# Interface substitutions in a minibinder designed against a putative cysteine synthase

## The starting interface

The starting design was a helical minibinder of 116 residues, modelled across helices and neighbouring loops of a putative cysteine synthase from Sinorhizobium fredii.

Target sequence: MLHTTVTQLIGQTPVMSIDVPGRNATLVLKIEKNNPGGSMKDRMARSMVIAALQDGRLPPGGTIVESSSGNTGTGLALAALEFGLRFIAVVDHHAAPDKIRMMRALGAEIRYVEGDFREDEVAVVERQRLAAQLGAQLPGALFMNQSDNPANPEGYTGLVDELVAQLPDGIDAFVGCVGTGGSMTGISQRLKRNNPAVRTIAVEPAGSIVFGKPGHPYYQSGTGTPAGDEVGKVLDYGCIDEGVQVTDTQAFETARYIARRKGLLVGGSTGGAIYKALEFIGAGKLTGTVVTTVADGGEKYLGTIFDEEWMAKRRLLDPAIAAQLDGWLFGKARAA

Starting binder sequence: SPEELFRQAYKYLLLGRFEEALKRLEEVVKENPDHPRALYNIALVHFWQGNTEKSIETFERAIEVDPSNVLYWAWLAFLLYRTGRPEEARKVLEEGLQRFPESERLKELLERLKKE

The predicted pose of the binder on its target:
Amino acid sequence: MLHTTVTQLIGQTPVMSIDVPGRNATLVLKIEKNNPGGSMKDRMARSMVIAALQDGRLPPGGTIVESSSGNTGTGLALAALEFGLRFIAVVDHHAAPDKIRMMRALGAEIRYVEGDFREDEVAVVERQRLAAQLGAQLPGALFMNQSDNPANPEGYTGLVDELVAQLPDGIDAFVGCVGTGGSMTGISQRLKRNNPAVRTIAVEPAGSIVFGKPGHPYYQSGTGTPAGDEVGKVLDYGCIDEGVQVTDTQAFETARYIARRKGLLVGGSTGGAIYKALEFIGAGKLTGTVVTTVADGGEKYLGTIFDEEWMAKRRLLDPAIAAQLDGWLFGKARAA
Amino acid sequence: SPEELFRQAYKYLLLGRFEEALKRLEEVVKENPDHPRALYNIALVHFWQGNTEKSIETFERAIEVDPSNVLYWAWLAFLLYRTGRPEEARKVLEEGLQRFPESERLKELLERLKKE
Repeated sequence: MLHTTVTQLIGQTPVMSIDVPGRNATLVLKIEKNNPGGSMKDRMARSMVIAALQDGRLPPGGTIVESSSGNTGTGLALAALEFGLRFIAVVDHHAAPDKIRMMRALGAEIRYVEGDFREDEVAVVERQRLAAQLGAQLPGALFMNQSDNPANPEGYTGLVDELVAQLPDGIDAFVGCVGTGGSMTGISQRLKRNNPAVRTIAVEPAGSIVFGKPGHPYYQSGTGTPAGDEVGKVLDYGCIDEGVQVTDTQAFETARYIARRKGLLVGGSTGGAIYKALEFIGAGKLTGTVVTTVADGGEKYLGTIFDEEWMAKRRLLDPAIAAQLDGWLFGKARAA
Repeated sequence: SPEELFRQAYKYLLLGRFEEALKRLEEVVKENPDHPRALYNIALVHFWQGNTEKSIETFERAIEVDPSNVLYWAWLAFLLYRTGRPEEARKVLEEGLQRFPESERLKELLERLKKE
């Protein structure tokens, strides 16, 4: 297909399988890092902008506003360029410089919240407050509000349609990360509409509050809900069969393992989802076709997850994780 | 029904499946050629697909059918200016402001065009 715009390149992402024959399972990776903005968030960003233009909430040449220094911001910058809009990304000074540079290269206007903030919920709340304020006060502006925007989960229904076409023998489980809840909700609802028996497992960082566990700091970006923030209103708990936590060490060591053993650079949240998918397969809790997403690429984490000094300083290295993964991938299901 | 076709088109729009959305919207217009919301969405889809002249024609038709929606005037002027037709954009904004003299959006667009 010859496409004429960048947002036409969103979706139609490939799948890659990792067979686990000793466990009667295949892990299928939906390669969402191949979207033009580098993540699955391109899908929801396009969806939210189109919804607002279609229903008249955004005028021509209007301004979209969002609290994001990450993948949502990149996706919205892309959409704003194509649809002739301005984009204001509200960030704090903890935002990675390369993520800011990417949004600027795509034409985003950057707005910093003021004050000294820890890397916790205080900065997130202030970013969201400023984004809502700008959306309400600037003429022709709209706060996208991804956490409470039904066009967010709707943007992921096409991902499921692609999976169904790519995997005609069916899907037995989906293991996905939960941040705002948009992708987890959109994917899980659509999968269960097609097959109510599909198992849906949501993965959050240890220290995230999505499933009611005590909050504490964590290093995984683009996933979870930190203490002091609210769980996204778009999250539908009813479509999730199980919520589980993954530590930073488990997530990051798995991302490093997949890079070394499969040549696929994945982000930290993807490492977490793969770790939990393989743990469930290794324990015999999941069989058949188990799908997860490569939500973004490891190229964004070369200065962190893939930097030995960064990992060592934070005591995140654990060579036992690679041995665990080897046991799950290459070990046979034990006769008790 | 036209309601169901709209619902289908909306879902396709959110997924960027513009050809499939357009098919549903064109069925709505086939049954009701003067459906302003269908014309609006068709014009947007044409713009998003790079079919600029057809987008402009469809917005002109939307205004003819429902001249009371200020957004149609704003979109038409925006598209004309963006595609190198600033005199036509100005004329559209001036005509729109005769109908909507209080429209801050049309005033803002006209002021932008004067500076550029």

All structures were computed, and every outcome came from a predicted interface score rather than a measurement.

Binder helix 1 lay against the target helices bearing R46 to Q54 and E154 to G158. Helix 3 met target I50, L53, Q54 and F83, while helices 5 and 7 covered the target loop around P60. Each trial was built on and compared with the best design so far, termed the current lead.

## Binder helix 1 and the surface around target Q54

Trial 1 introduced L15M/L44F. Binder L15 had rested against target G155 and G158, with a backbone hydrogen bond to R46, and L44 had grazed target L53 and Q54. The predicted effect was negative, and the starting design was kept. M15 preserved the hydrogen bond and touched target T157 and G158, while F44 leaned on L53 and Q54. These contacts did not explain the decline.

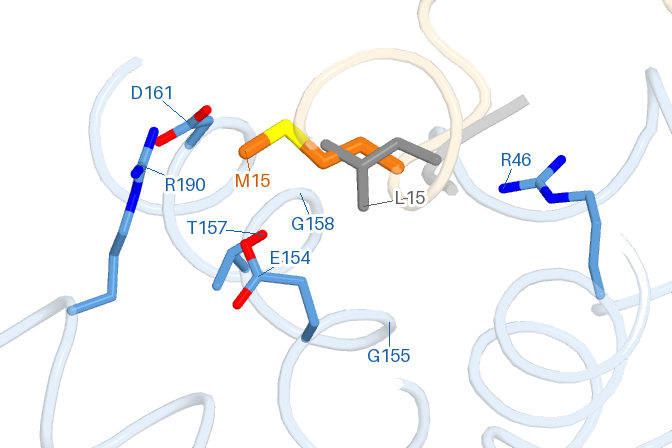
Binder L15M near target R46, G155, T157 and G158, with the old side chain gray, the new one orange and target residues blue. Dashes in these pictures mark polar contacts in a single prediction; the text follows the consensus of the predictions, so the two can differ.

Trial 2 combined K11A/L15M, changing the same leucine along with a lysine that had formed a salt bridge with target E154. The pair was expected to enhance affinity and became the current lead. A11 had no persistent target contact, and M15 kept the R46 bond and the G158 contact. Around target Q54, binder Y40 and N41 lost packing, but L44 gained it and Y40 bonded to the backbone. Binder F47 also reached target F83. The salt bridge was apparently dispensable, although neither substitution could be credited alone.

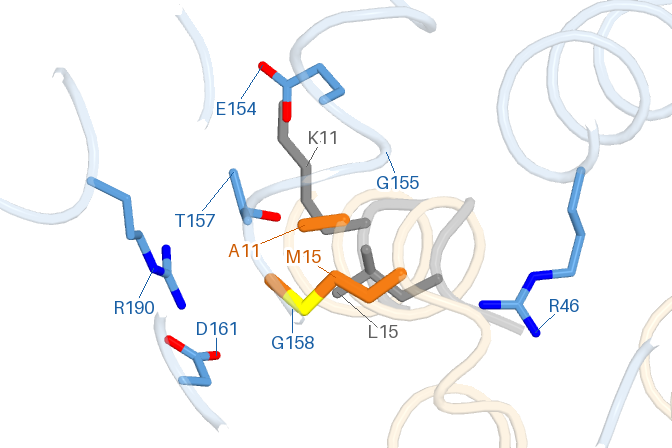
Binder K11A/L15M with target R46, E154 and G158.

Trial 3 tested A11K/L71I. Binder A11 had lacked a lasting partner, and L71 in helix 5 had touched target G56. The variant was inferior by the score and was discarded. I71 met target P59, while K11 did not recover its salt bridge. The loss of the binder's Y40 bond and L44 contact at target Q54, and of its R105 bond to the G56 backbone, may have contributed.

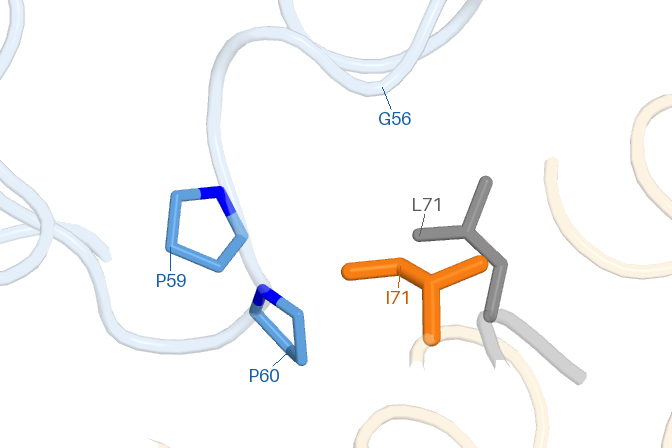
Binder L71I beside target G56, P59 and P60.

In trial 4, A11K/N41Q replaced the same unengaged alanine and a helix 3 asparagine that had hydrogen-bonded to target Q54. This was predicted to diminish binding and was not retained. K11 paired with target E154, but Q41 touched Q54 without a hydrogen bond, perhaps because its longer side chain misplaced the amide. The Y40 bond and L44 contact at Q54 again disappeared, as did binder L71's contact with G56.

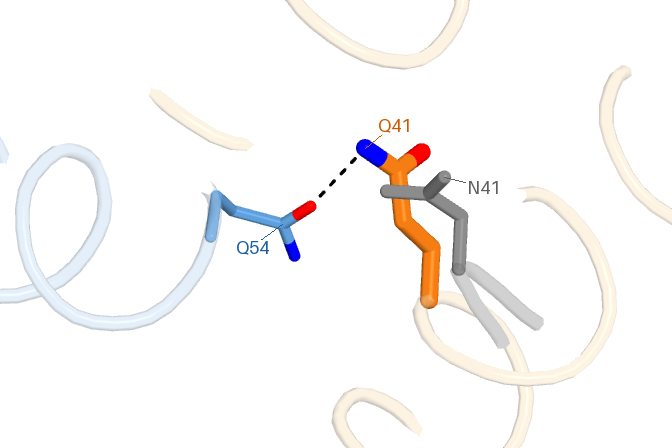
Binder N41Q beside target Q54.

Trial 5 made R7L/A11K at two helix 1 positions without steady target partners. The combination was expected to reduce affinity, so the current lead stood. L7 remained unengaged, and K11 only brushed target E154. Binder N41 gained packing against target Q54, but the Y40, L44 and L71 losses of the preceding trial recurred, suggesting a less favorable seating.

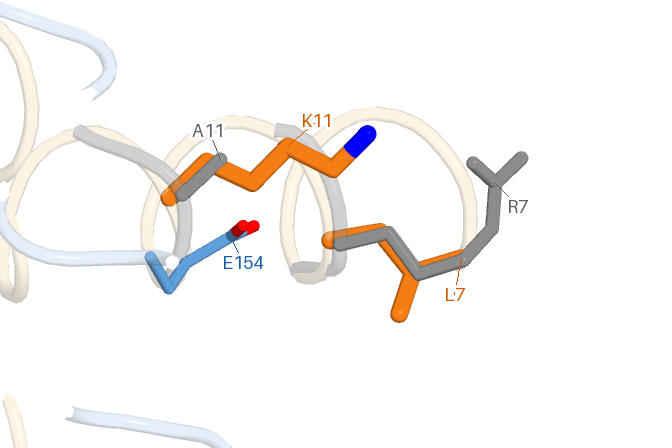
Binder R7L/A11K with target E154.

Trial 6, A11K/L13F, changed the free alanine together with a leucine that had lightly touched target I50 and Q54. The predicted effect was strongly negative, and both were dropped. F13 pressed against Q54 and K11 found no stable partner. Binder L14 lost I50, and the Y40 bond and L44 contact at Q54 vanished. The bulky ring may have displaced its neighbours, though its effect was not isolated.

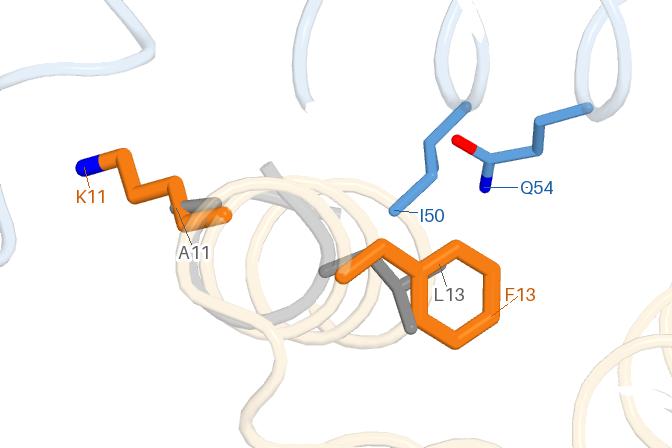
Binder A11K/L13F with target I50 and Q54.

## The target loop around P60

Trial 7 introduced A74L/F78W/L109Y in binder helices 5 and 7. A74 had contacted target P60, F78 had covered P60, G61 and G84, and L109 had only skimmed P60. The variant was slightly superior by the score and became the current lead. L74 and W78 kept their predecessors' partners, while Y109 lay against P60 and hydrogen-bonded to its backbone. Binder R112 lost its bond to the G61 backbone. Larger side chains plausibly suited a surface where proline offers a nonpolar ring and glycine leaves the backbone accessible, but their separate contributions were unresolved.

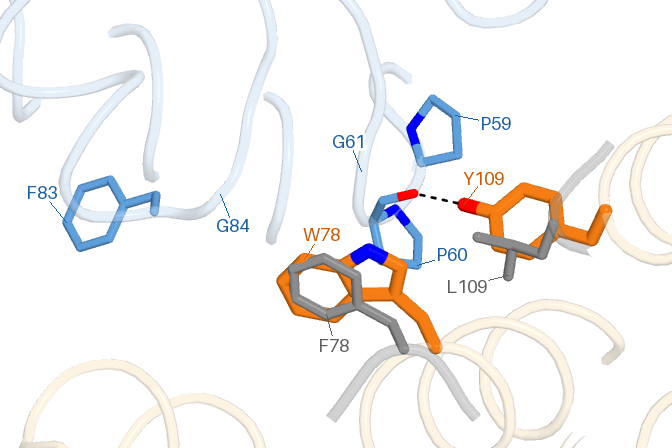
Binder F78W/L109Y around target P60, G61 and G84.

## The target patches around G158 and I50

Trial 8 tested M15R alone. Binder M15 had contacted target T157 and G158 and bonded through its backbone to R46. The substitution was predicted to diminish binding, and methionine was kept. R15 preserved that bond and formed a salt bridge with target D161, but approached the like-charged target R190. Binder L14 also lost contact with S47, I50 and E154. Repulsion and poorer packing probably outweighed the new ion pair.

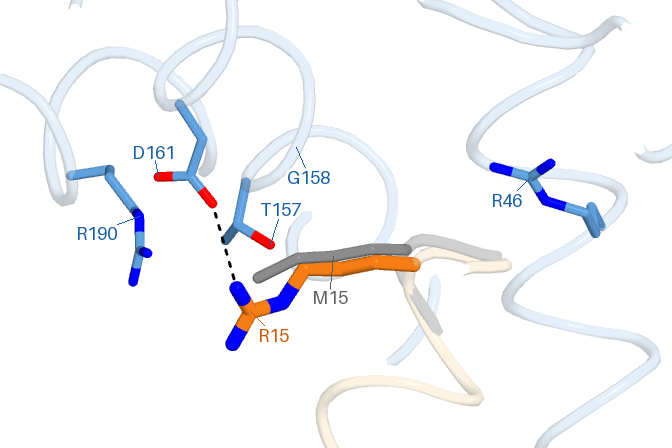
Binder M15R near target R46, D161 and R190.

Trial 9 combined R7E/M15R/Q49E/K115E. Binder M15 had sat as before, Q49 had made a backbone hydrogen bond to target T4, and R7 and K115 had no lasting target contacts. The set was inferior by the score and was rejected. R15 again lay by both D161 and R190, E49 merely grazed target T4 and Q8, and E7 and E115 stayed unengaged. Binder R17 lost its own salt bridge with D161, and Y40 and N41 lost their bonds to Q54. These losses may have outweighed new packing by binder F18 and N41.

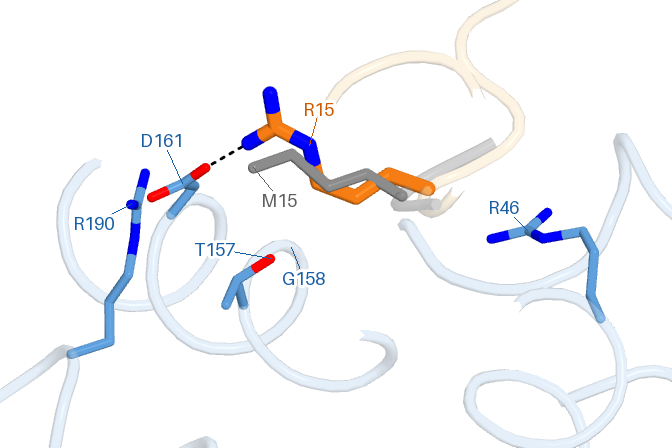
Binder M15R with target G158, D161 and R190.

In trial 10, W48Y/L113R replaced a helix 3 tryptophan that had nestled against target I50, L53 and F83, and a helix 7 leucine with no steady target partner. The predicted effect was slightly positive, and both entered the current lead. Y48 retained I50 and F83 and exchanged L53 for Q54, to which it hydrogen-bonded. At Q54, binder L13 gained contact and Y40 lost its bond. The smaller ring may have fitted better, but a contribution from the unengaged R113 could not be excluded.

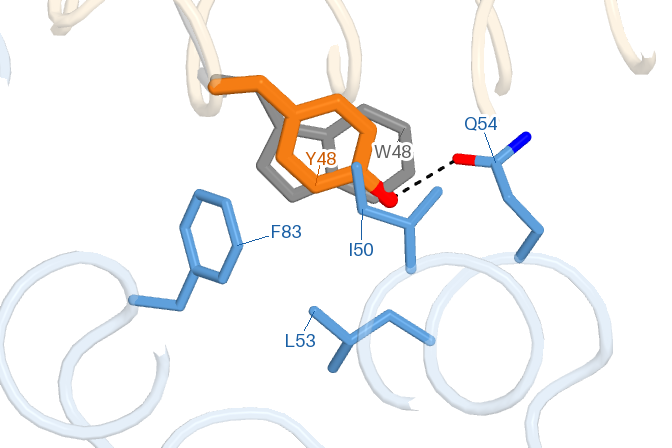
Binder W48Y among target I50, L53, Q54 and F83.

Trial 11 made M15R/E19D. Binder M15 had still contacted target R46, T157 and G158, whereas E19 in helix 2 had no persistent partner. The result was comparable by the score, and the current lead remained. D19 stayed unengaged. R15 added a hydrogen bond to T157 and a salt bridge with D161, gains possibly cancelled by nearby target R190 and the loss of binder R17's bridge to D161.

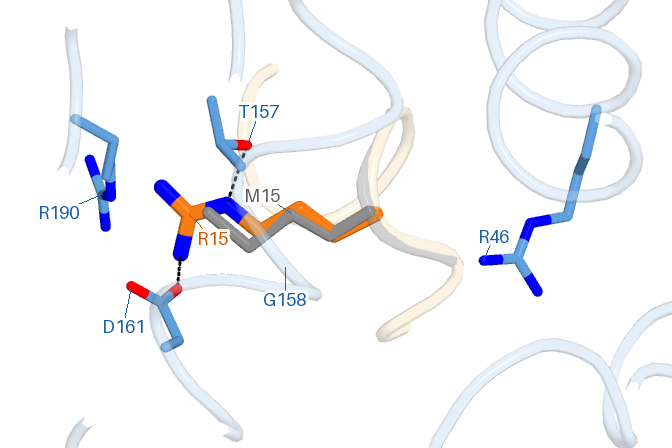
Binder M15R beside target T157, D161 and R190.

Trial 12 tested M15R/Y48F/T52D. Binder M15 had occupied the same site, Y48 had touched target I50 and F83 and bonded to Q54, and T52 in helix 4 had been unengaged. Predicted affinity was essentially unchanged, and nothing was carried forward. R15 again took D161 from binder R17 while lying near R190, F48 contacted I50, L53 and F83, and D52 found no partner. Small opposing effects may have balanced.

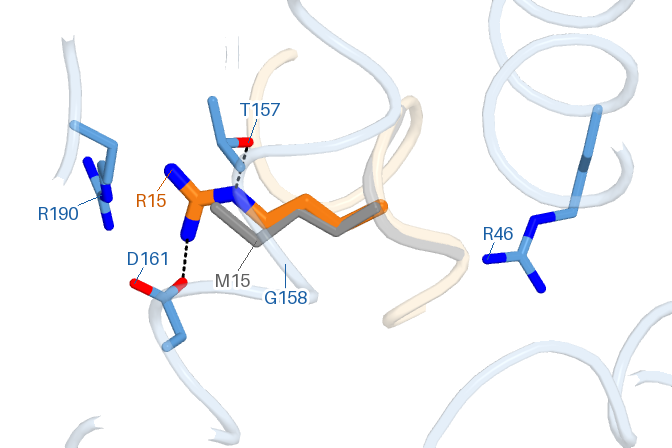
Binder M15R with target R46, T157, G158, D161 and R190.

Trial 13 introduced Y10W in helix 1, where the tyrosine had rested on target Q54. The predicted effect was neutral, and Y10 was retained. W10 reached target A51 as well as Q54, and binder L14, Y40 and Y48 gained contacts, while F18 lost target Q8. Broader contact thus brought no evident computed benefit.

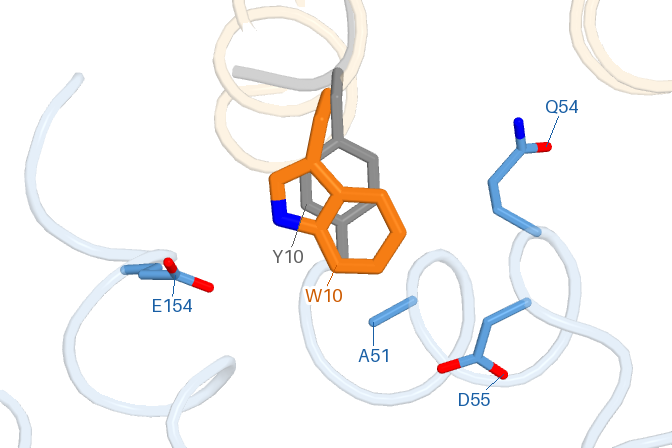
Binder Y10W beside target A51 and Q54.

Trial 14 isolated Y48F, removing the hydroxyl from a ring that had touched target I50, Q54 and F83 and hydrogen-bonded to Q54. This was predicted to boost binding slightly, and the variant became the current lead. F48 settled against I50, L53 and F83, and binder Y40 regained its bond to the Q54 backbone. A wholly nonpolar ring probably matched this hydrophobic patch better, an advantage that the other substitutions in trial 12 may have masked.

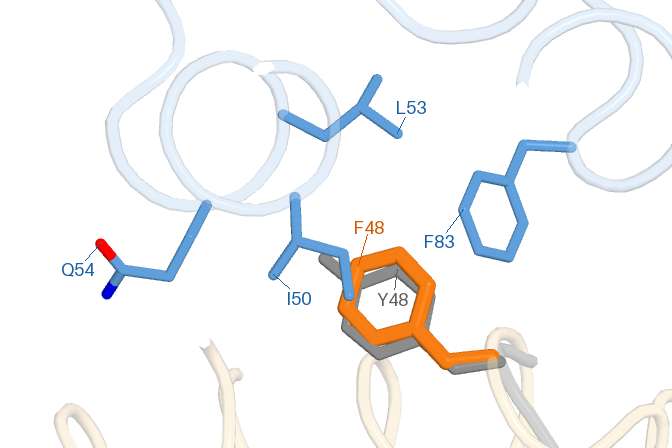
Binder Y48F among target I50, L53, Q54 and F83.

Trial 15, F48Q/Q49K, replaced the ring on that patch and the glutamine whose backbone had bonded to target T4. The pair was expected to reduce affinity substantially and was discarded. K49 kept the T4 bond, and Q48 touched I50 and F83 but not L53. Binder Y10 shifted from Q54 to A51, and Y40 and N41 lost their bonds to Q54. A polar amide among hydrophobic residues was a likely cause, although Q49K was not tested separately.

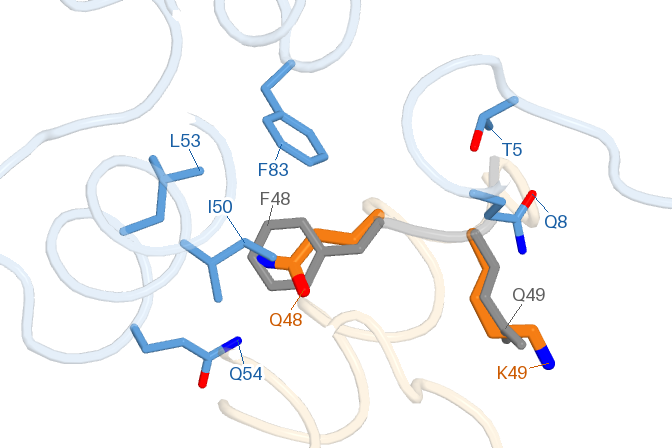
Binder F48Q/Q49K with target Q8, I50, L53, Q54 and F83.

## The interface as a whole

The best design came from trial 14 and carried K11A/L15M/W48F/A74L/F78W/L109Y/L113R. It was far superior to the start by the score, and its interface was predicted with confidence.

Final binder sequence: SPEELFRQAYAYLLMGRFEEALKRLEEVVKENPDHPRALYNIALVHFFQGNTEKSIETFERAIEVDPSNVLYWLWLAWLLYRTGRPEEARKVLEEGLQRFPESERLKEYLERRKKE

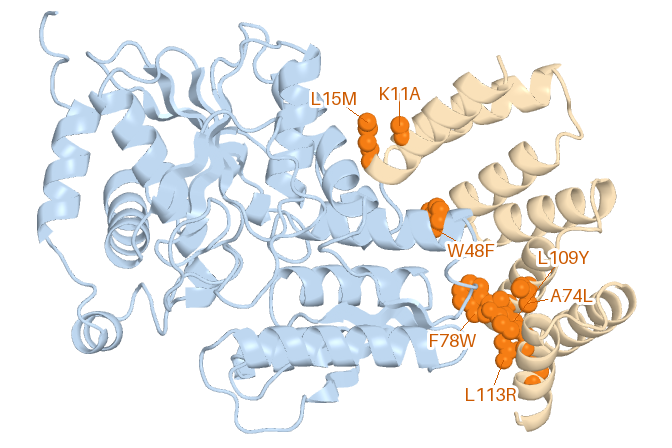
The final complex, with the target pale blue, the binder pale orange and side chains that differ from the start shown as orange spheres.

The predictions favored a hydrophobic centre, with binder L14, F18, F47, F48 and W75 covering target I50, L53 and F83, and a nonpolar aromatic ring at position 48. Beside it, binder Y10 and L44 flanked target Q54, while Y40 and N41 supplied hydrogen bonds. At the target's P60 loop, the larger L74, W78 and Y109 were slightly favored as a group, the tyrosine adding a bond to the loop backbone. In helix 1, a small residue at 11 together with an uncharged, flexible methionine at 15 was preferred, with binder R17 pairing with target D161.

The predictions disfavored every combination that restored lysine at 11, most strongly the one that also placed phenylalanine at 13, and likewise the polar pair Q48 and K49. Arginine at 15, close to target R190, was neutral at best. Overall, they favored preserving nonpolar fit and the hydrogen bonds around target Q54 over adding salt bridges.